Designing a nanobody against a DUF2283 domain from Ignisphaera

The site on this target, a DUF2283 domain-containing protein from Ignisphaera, mixes two kinds of chemistry. Its strands carry nonpolar side chains among charged and polar ones, and its loops hold several acidic residues. A binder has to cover the greasy parts without stripping water from polar groups that it cannot supply with new partners.

The target sequence is: MSGVKLMDEGNEEYVVDLKSLGNAKIIYNSVTDTLHIIIDEGEADKAMLLENNIVVRIRNGRVIEIGIPDITKIIQE

The starting binder, a nanobody, is: QVQLVESGGGLVQAGGSLRLSCAASGRTLNADYMGWFRQAPGKEREFVAVVHLIIDRTDYAHSVKGRFTISRDNAKNTVYLQMNSLKPEDTAVYYCAVGAISVRGELEEYWGQGTQVTVSS

Folding the sequences together gives this model.
């Protein structure tokens, strides 16, 4: 397995493919101040909110998007 | 196609209140956010308030914090903007927006036609 595992509240495991991060598309949404890291295409079947306020969209047990809200507050300019 | 219809604008005296509504019709995309923007004559459109639909959280422009409240009714595909303690500088056309990340991994945004809010001194 070439990925990192995430666990939801039901103890289901999800995989982040670390190789796919190198090819991810980066989109900044100024409306939500969210940095979107698009790992793969497709319609998500689940979304998770991690403890550090990071959003994860999942399709078929694999992470397809990572969102970082409030990105400008984190990086302070 | 998604259509957005704003309502609730009008003329109000300073210190007054208005409630705007934005109803989405047609097939609604998997929305990432729904929100409100405004544009005063001669100025650029500016952010007012947003509901982050995935994290279920609201955010506001500094100039409206404590006076405006955004809320939603998922059963009706509707968002509301409660505007209290209105000031003349709140005068603008208010636009509803819906944004989603498409299946192709692109940000898609839909905008309403706008509703005029005028606050007299």
């Amino acid at each position: 397995m070439s990925g990192v595992k995430l666990m939801d509240e039901g103890n289901e495991e999800y995989v982040v493919d670390l190789k796919s991060l190198g090819n991810a598309k980066i989109i900044y949404n100024s409306v939500t101040d969210t940095l979107h890291i698009i790992i793969d295409e497709g319609e998500a079947d689940k979304a998770m909110l991690l403890e550090n306020n990071i959003v994860v969209r999942i399709r078929n047990g694999r992470v397809i998007e990572i969102g970082i809200p409030d990105i400008t507050k984190i990086i302070q300019e | 196609q998604v259509q957005l219809v704003e309502s609730g604008g009008g003329l109000v005296q300073a210190g007054g209140s208005l409630r705007l509504s934005c109803a989405a019709s047609g097939r609604t995309l998997n929305a990432d956010y729904m929100g409100w923007f405004r544009q005063a004559p001669g100025k650029e459109r500016e952010f007012v308030a947003v509901v982050h639909l995935i994290i279920d959280r609201t955010d506001y422009a500094h100039s409206v914090k404590g006076r405006f409240t955004i809320s939603r009714d998922n059963a009706k595909n509707t968002v509301y903007l409660q505007m209290n303690s209105l000031k003349p500088e709140d005068t603008a056309v208010y636009y509803c927006a819906v944004g989603a990340i498409s299946v192709r991994g692109e940000l898609e945004e839909y905008w309403g036609q706008g509703t005029q809010v005028t606050v007299s001194s």

Residues are numbered sequentially along each chain, with no antibody numbering scheme, and CDR1, CDR2 and CDR3 are the nanobody's binding loops. All structures and effects on binding here are computed, from a model's assessment of the interface, and none is measured. Each trial makes one mutation in the binder and compares the result with the best design so far. At the outset that is the starting design, for which the model finds no reliable bound arrangement.

The first trial, H52Q in CDR2, is expected to help binding. The nanobody now settles into a defined position, with Q52 resting against the target's loop residue T32. Glutamine is neutral, more flexible than a histidine ring, and able to donate and accept hydrogen bonds, which plausibly suits a threonine-bearing surface. What H52 was doing cannot be said without a trustworthy starting complex. H52Q is carried forward.

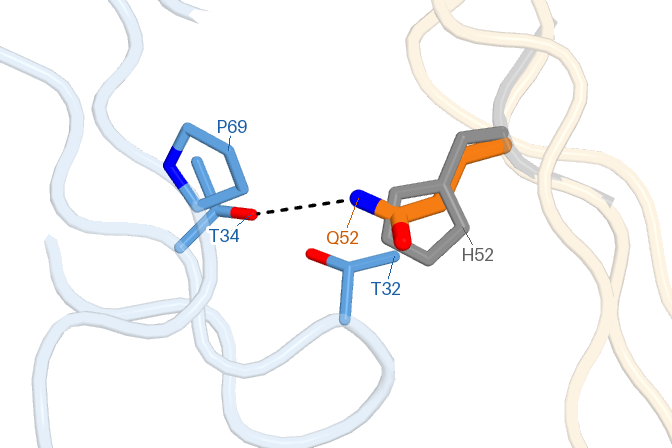
H52Q beside target residues T32, T34 and P69, with the old side chain in gray, the new one in orange and the target's residues in blue. These views use one predicted model apiece and draw its polar contacts as dashes; the discussion ignores those that don't recur across predictions.

Next, R104K in CDR3 is expected to make little difference. The arginine only grazes the target's K25 and E41, and lysine does the same while keeping the positive charge. Elsewhere, a salt bridge between the binder's R27 and the target's E43 disappears at no evident cost, which suggests that this pairing contributes little. The mutation is not kept.

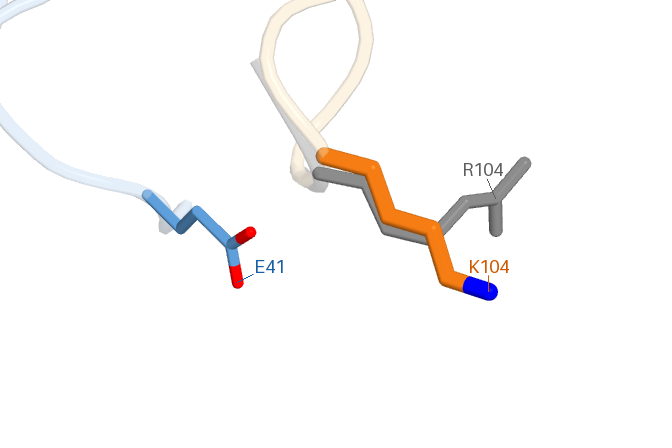
R104K near the target's E41.

With I55T in CDR2, predicted binding stays about level. Isoleucine lies against the target's N53 and P69, whereas the smaller, more polar threonine only brushes those two and the target's L49 and V55. Meanwhile the binder's neighboring I54 picks up contact with L49, so the loss and the gain may offset each other. The best design so far keeps I55.

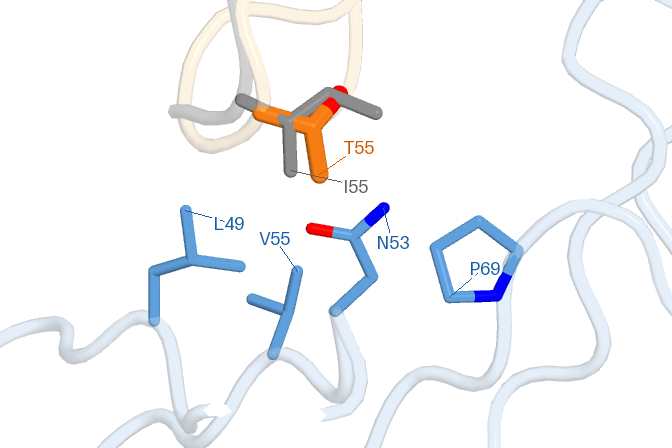
I55T among the target's L49, N53, V55 and P69.

G105S, in CDR3, is expected to be neutral. The glycine's backbone forms a hydrogen bond to the target's K25, and serine preserves that bond while adding contact with the target's I38. There is evidently room in the model for a small side chain, although filling it earns nothing appreciable. Glycine stays.

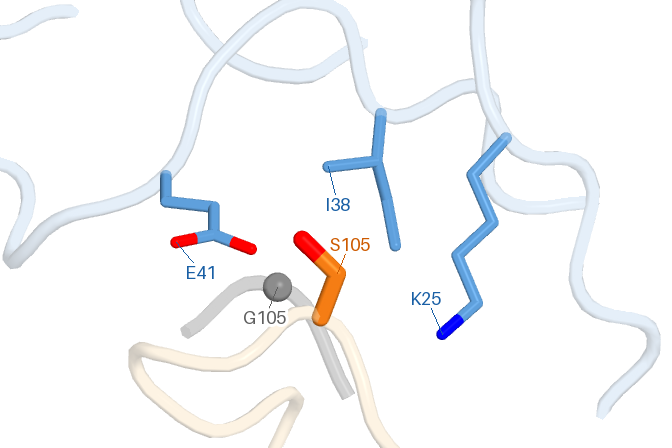
G105S with the target's K25, I38 and E41.

The trial of V103L, also in CDR3, leaves predicted binding essentially unchanged. Valine and leucine both sit against the target's G42 and E43, and both make a backbone-to-backbone hydrogen bond with G42. Such a bond uses no side-chain atoms, so it can survive a substitution as long as the loop holds its shape. Leucine's extra carbon finds no new partner, and the mutation is set aside.

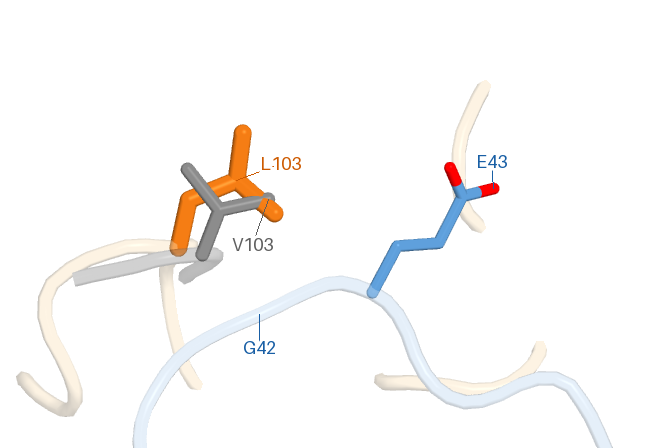
V103L against the target's G42 and E43.

R104V is expected neither to help nor to hurt. A long, positive side chain becomes a short, nonpolar one, yet the glancing contact with the target's K25 and E41 is the same. If the arginine were gaining much from the acidic E41, removing its charge should have shown a cost. The best design so far stands.

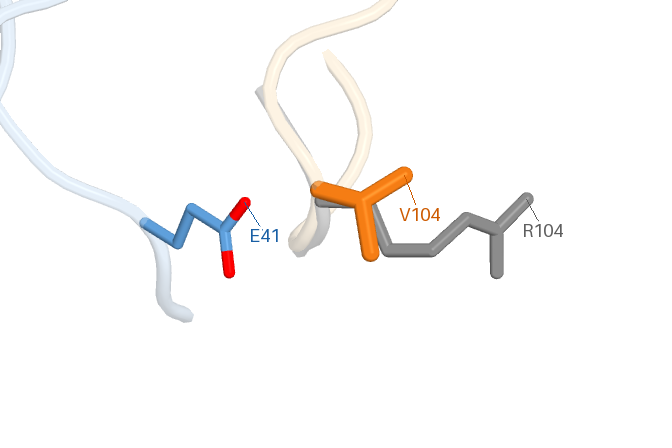
R104V near the target's E41.

I55S, in CDR2, is expected to help. Serine gives up isoleucine's contacts with the target's N53 and P69 and rests against the target's L49, while in CDR1 the binder's D32 gains a salt bridge with the target's R57. Threonine brought no benefit here, so adding a hydroxyl is an insufficient explanation. Isoleucine and threonine both branch at the first side-chain carbon, and the small, unbranched serine may let the loop seat more comfortably. I55S joins H52Q in the best design so far.

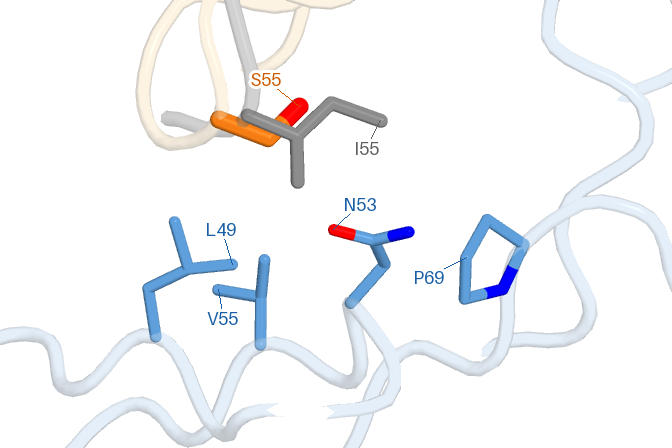
I55S among the target's L49, N53, V55 and P69.

The charge reversal D32R, in CDR1, is expected to improve binding. It removes the aspartate's salt bridge with the target's R57. The new arginine lies against the target's H36 and R57 and forms a salt bridge with the target's E65. Elsewhere, the binder's I101 gains contact with the target's I38, while the binder's S55 and L107 lose the target's L49 and N29, respectively.

Putting two positive charges close together looks unpromising, but arginine's flat head group can stack against other flat groups, and a nearby carboxylate can ease the repulsion. The added packing and the link to E65 probably outweigh what is lost. A charge has to be judged against all of its neighbors. D32R is carried forward.

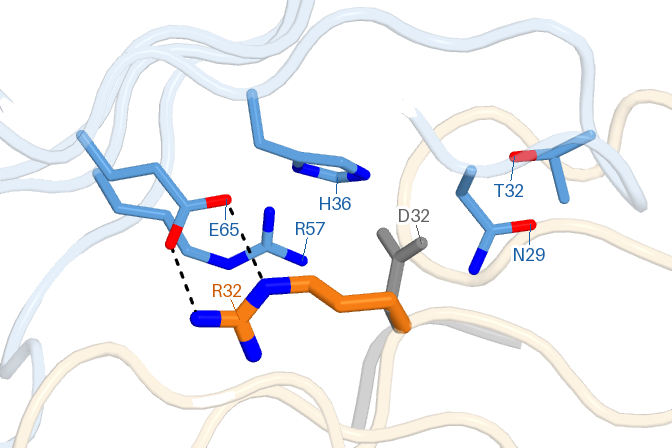
D32R with the target's N29, T32, H36, R57 and E65.

For V103T in CDR3, no real change in binding is expected. Threonine has nearly the shape of valine, with a hydroxyl in place of one methyl group, and it retains both the backbone hydrogen bond to the target's G42 and the contacts with G42 and E43. The binder's S55 also regains the target's L49, without apparent benefit. Valine remains.

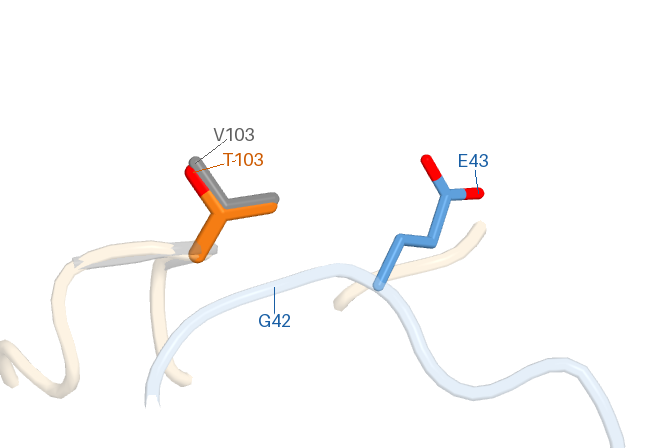
V103T against the target's G42 and E43.

Q52R, in CDR2, is expected to hurt badly. Glutamine sits against the target's T32, but with arginine the model can no longer place the nanobody reliably, so there are no new contacts to inspect. Histidine also left the complex undefined. One reading is that this spot takes a slim, neutral amide more readily than a rigid ring or a long, charged chain. Q52 is retained.

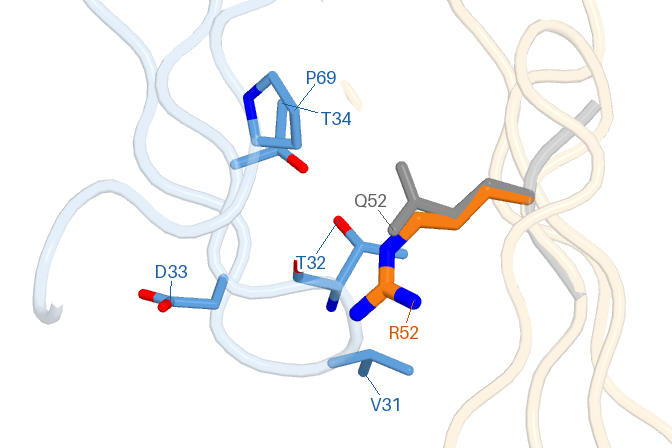
Q52R laid onto the earlier design's pose, with the target's V31, T32, D33, T34 and P69.

R104H is expected to leave binding much as it is. Where arginine only skims the target's K25 and E41, histidine makes a hydrogen bond to E41, and the binder's S55 again meets the target's L49. A surface hydrogen bond often just replaces one to water, which may be why this one brings no advantage. The mutation is dropped.

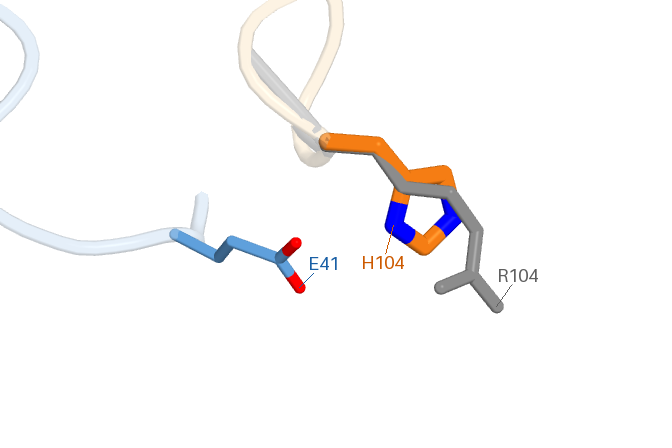
R104H near the target's E41.

R57K, in the binder's CDR2, is expected to help. The binder's arginine lies against the target's N53 and forms a salt bridge with the target's D70. Lysine keeps both interactions and adds contact with the target's P69. The binder's S55 now reaches the target's N53 too, although the binder's D59 comes close to D70, a pairing of two negative charges. The slimmer lysine may allow a closer fit that outweighs this repulsion. R57K enters the best design so far, alongside H52Q, I55S and D32R.

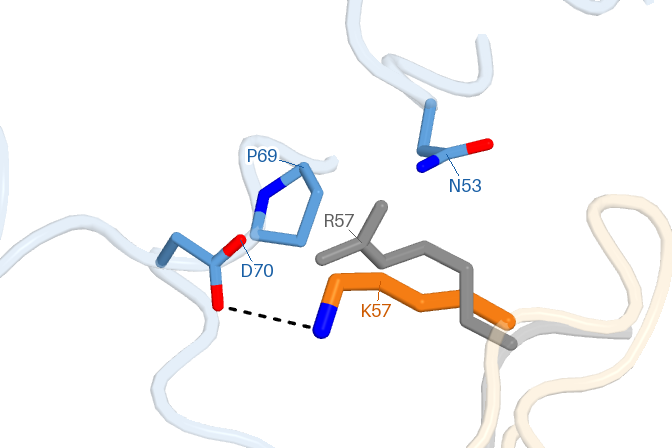
The binder's R57K with the target's N53, P69 and D70.

V103T is tried again, now with K57 present in the binder, and is expected to have little effect. The backbone hydrogen bond to the target's G42 and the contacts with G42 and E43 all persist. Together with the leucine trial, this suggests that backbone placement matters more here than the exact side chain. The mutation is not adopted.

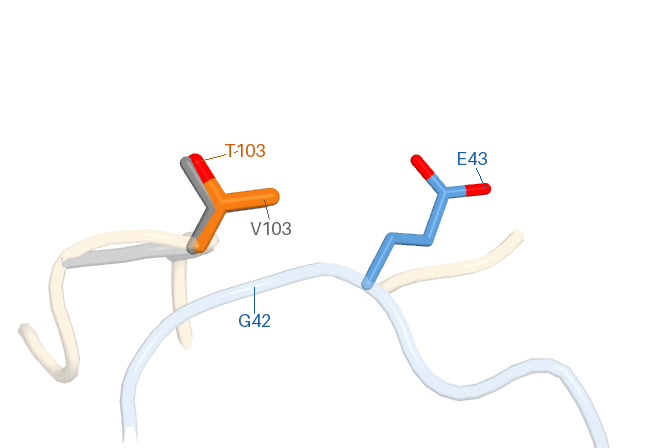
V103T in the K57 binder, beside the target's G42 and E43.

In CDR1, R27S is expected to be neutral. Although the binder's R27 paired with the target's E43 in an earlier design, it has no consistent partner in the best design so far, and serine finds none either. Removing a charge that is not engaged with the target understandably does little. The arginine stays.

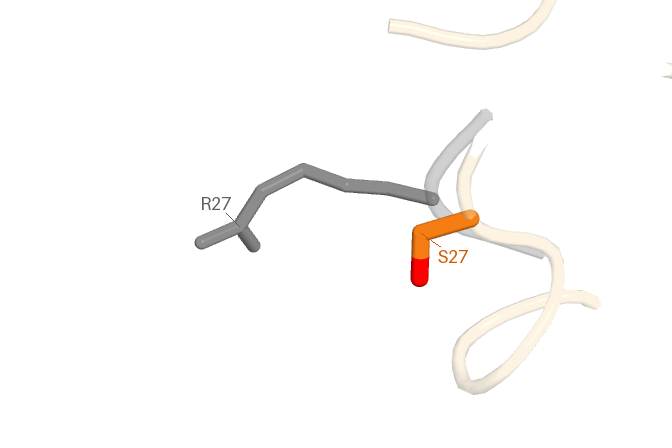
R27S, with no target residue close enough to be drawn.

Predicted binding also holds roughly steady with L53F in CDR2. Leucine makes only a faint contact with the target's R57, and phenylalanine makes no lasting contact with the target at all. An aromatic ring can interact favorably with arginine, but only when the backbone presents it in the right place, which does not seem to happen here. Leucine is kept.

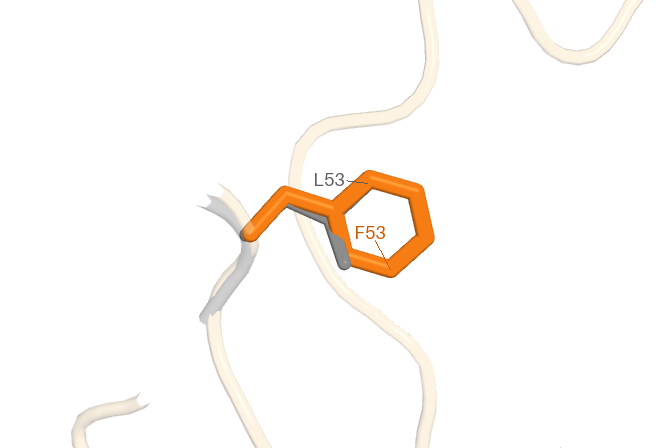
L53F, with no target residue near enough to be shown.

R104Y is expected to make no appreciable difference. Tyrosine, like arginine, only grazes the target's K25 and E41. Lysine, valine, histidine and tyrosine differ widely in size and charge, yet each performs about as well as arginine, as one would expect of a position on the rim of an interface. The best design so far is unchanged.

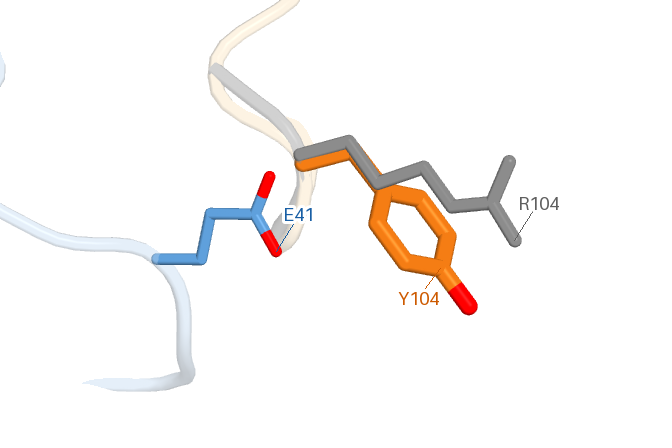
R104Y near the target's E41.

G105Y, in CDR3, is expected to hurt a great deal. Tyrosine presses against the target's K25, I38 and E41, but the glycine's backbone hydrogen bond to K25 is gone. The binder's V103 also loses both its backbone hydrogen bond and its packing with the target's G42. The binder's L107 regains the target's N29 and the binder's D59 is no longer close to the target's D70, but neither change rescues the design.

Serine fitted at this position with the backbone bond intact, so the likely trouble is bulk: the ring appears to push CDR3 out of place. More side-chain contact can be a poor trade for backbone hydrogen bonds. G105Y is rejected.

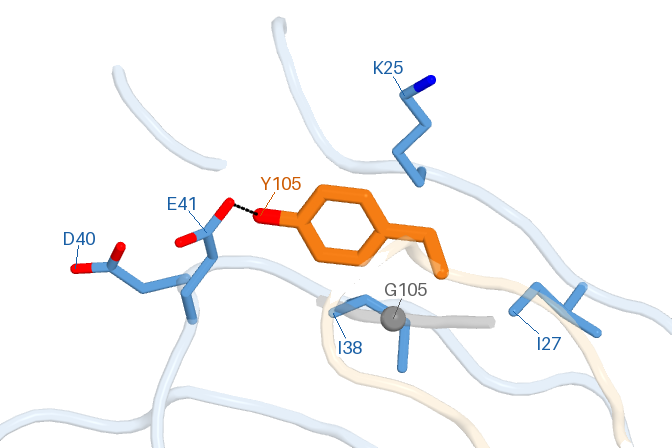
G105Y with the target's K25, I27, I38, D40 and E41.

For L29Y in CDR1, a large loss of binding is expected. Leucine rests against the target's E43, and with tyrosine the model finds no dependable complex. The larger ring may crowd the target's loop or disturb CDR1 itself, but the contacts cannot tell these possibilities apart. Leucine stays.

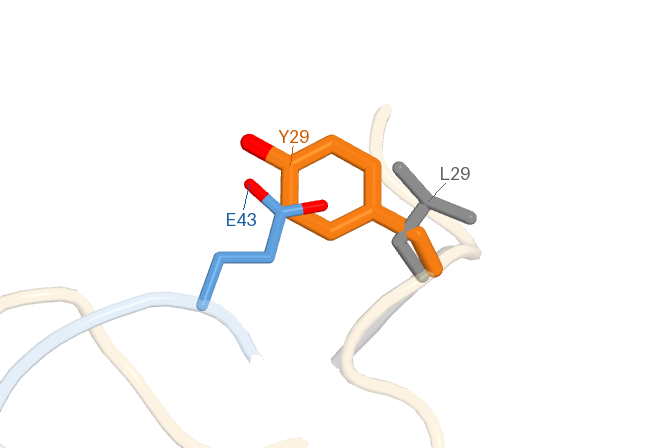
L29Y laid onto the earlier design's pose, beside the target's E43.

The best design overall carries D32R, H52Q, I55S and R57K. It is expected to bind far better than the starting nanobody, although confidence in its modelled interface is only moderate.

Its sequence is: QVQLVESGGGLVQAGGSLRLSCAASGRTLNARYMGWFRQAPGKEREFVAVVQLISDKTDYAHSVKGRFTISRDNAKNTVYLQMNSLKPEDTAVYYCAVGAISVRGELEEYWGQGTQVTVSS

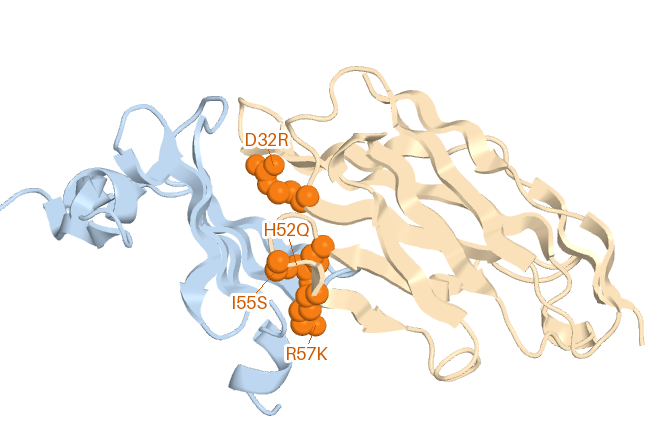
The whole final complex, with the target in pale blue, the binder in pale orange and the side chains that differ from the start as orange spheres.

For this target, the predictions favor a binder with a few well-fitted polar side chains. Glutamine at binder position 52 lies against the target's T32 and, in the final model, hydrogen-bonds to T34. Arginine at binder position 32 reaches the target's E65 while packing with H36 and R57. Lysine at binder position 57 pairs with the target's D70 and covers N53 and P69, and binder position 55 does best with a small serine.

Nonpolar contacts complete the modelled interface. The binder's Y33, F37, F47 and V50 gather around the target's V31. The binder's I54 meets the target's A47 and V55, its I101 meets H36 and I38, and its L107 meets I27. None of these binder residues was mutated, so their individual importance is untested. CDR3 also attaches through its backbone, from binder positions 103 and 105 to the target's G42 and K25. Valine, leucine or threonine serves at 103, while 105 favors something as small as glycine or serine.

The predictions argue against histidine or arginine at binder position 52, and against tyrosine at 105 or in place of the leucine at 29. The substitutions tried at binder positions 27, 53 and 104 offer little either way. What the model favors most consistently is a side chain sized to its place, with the backbone hydrogen bonds of CDR3 left intact.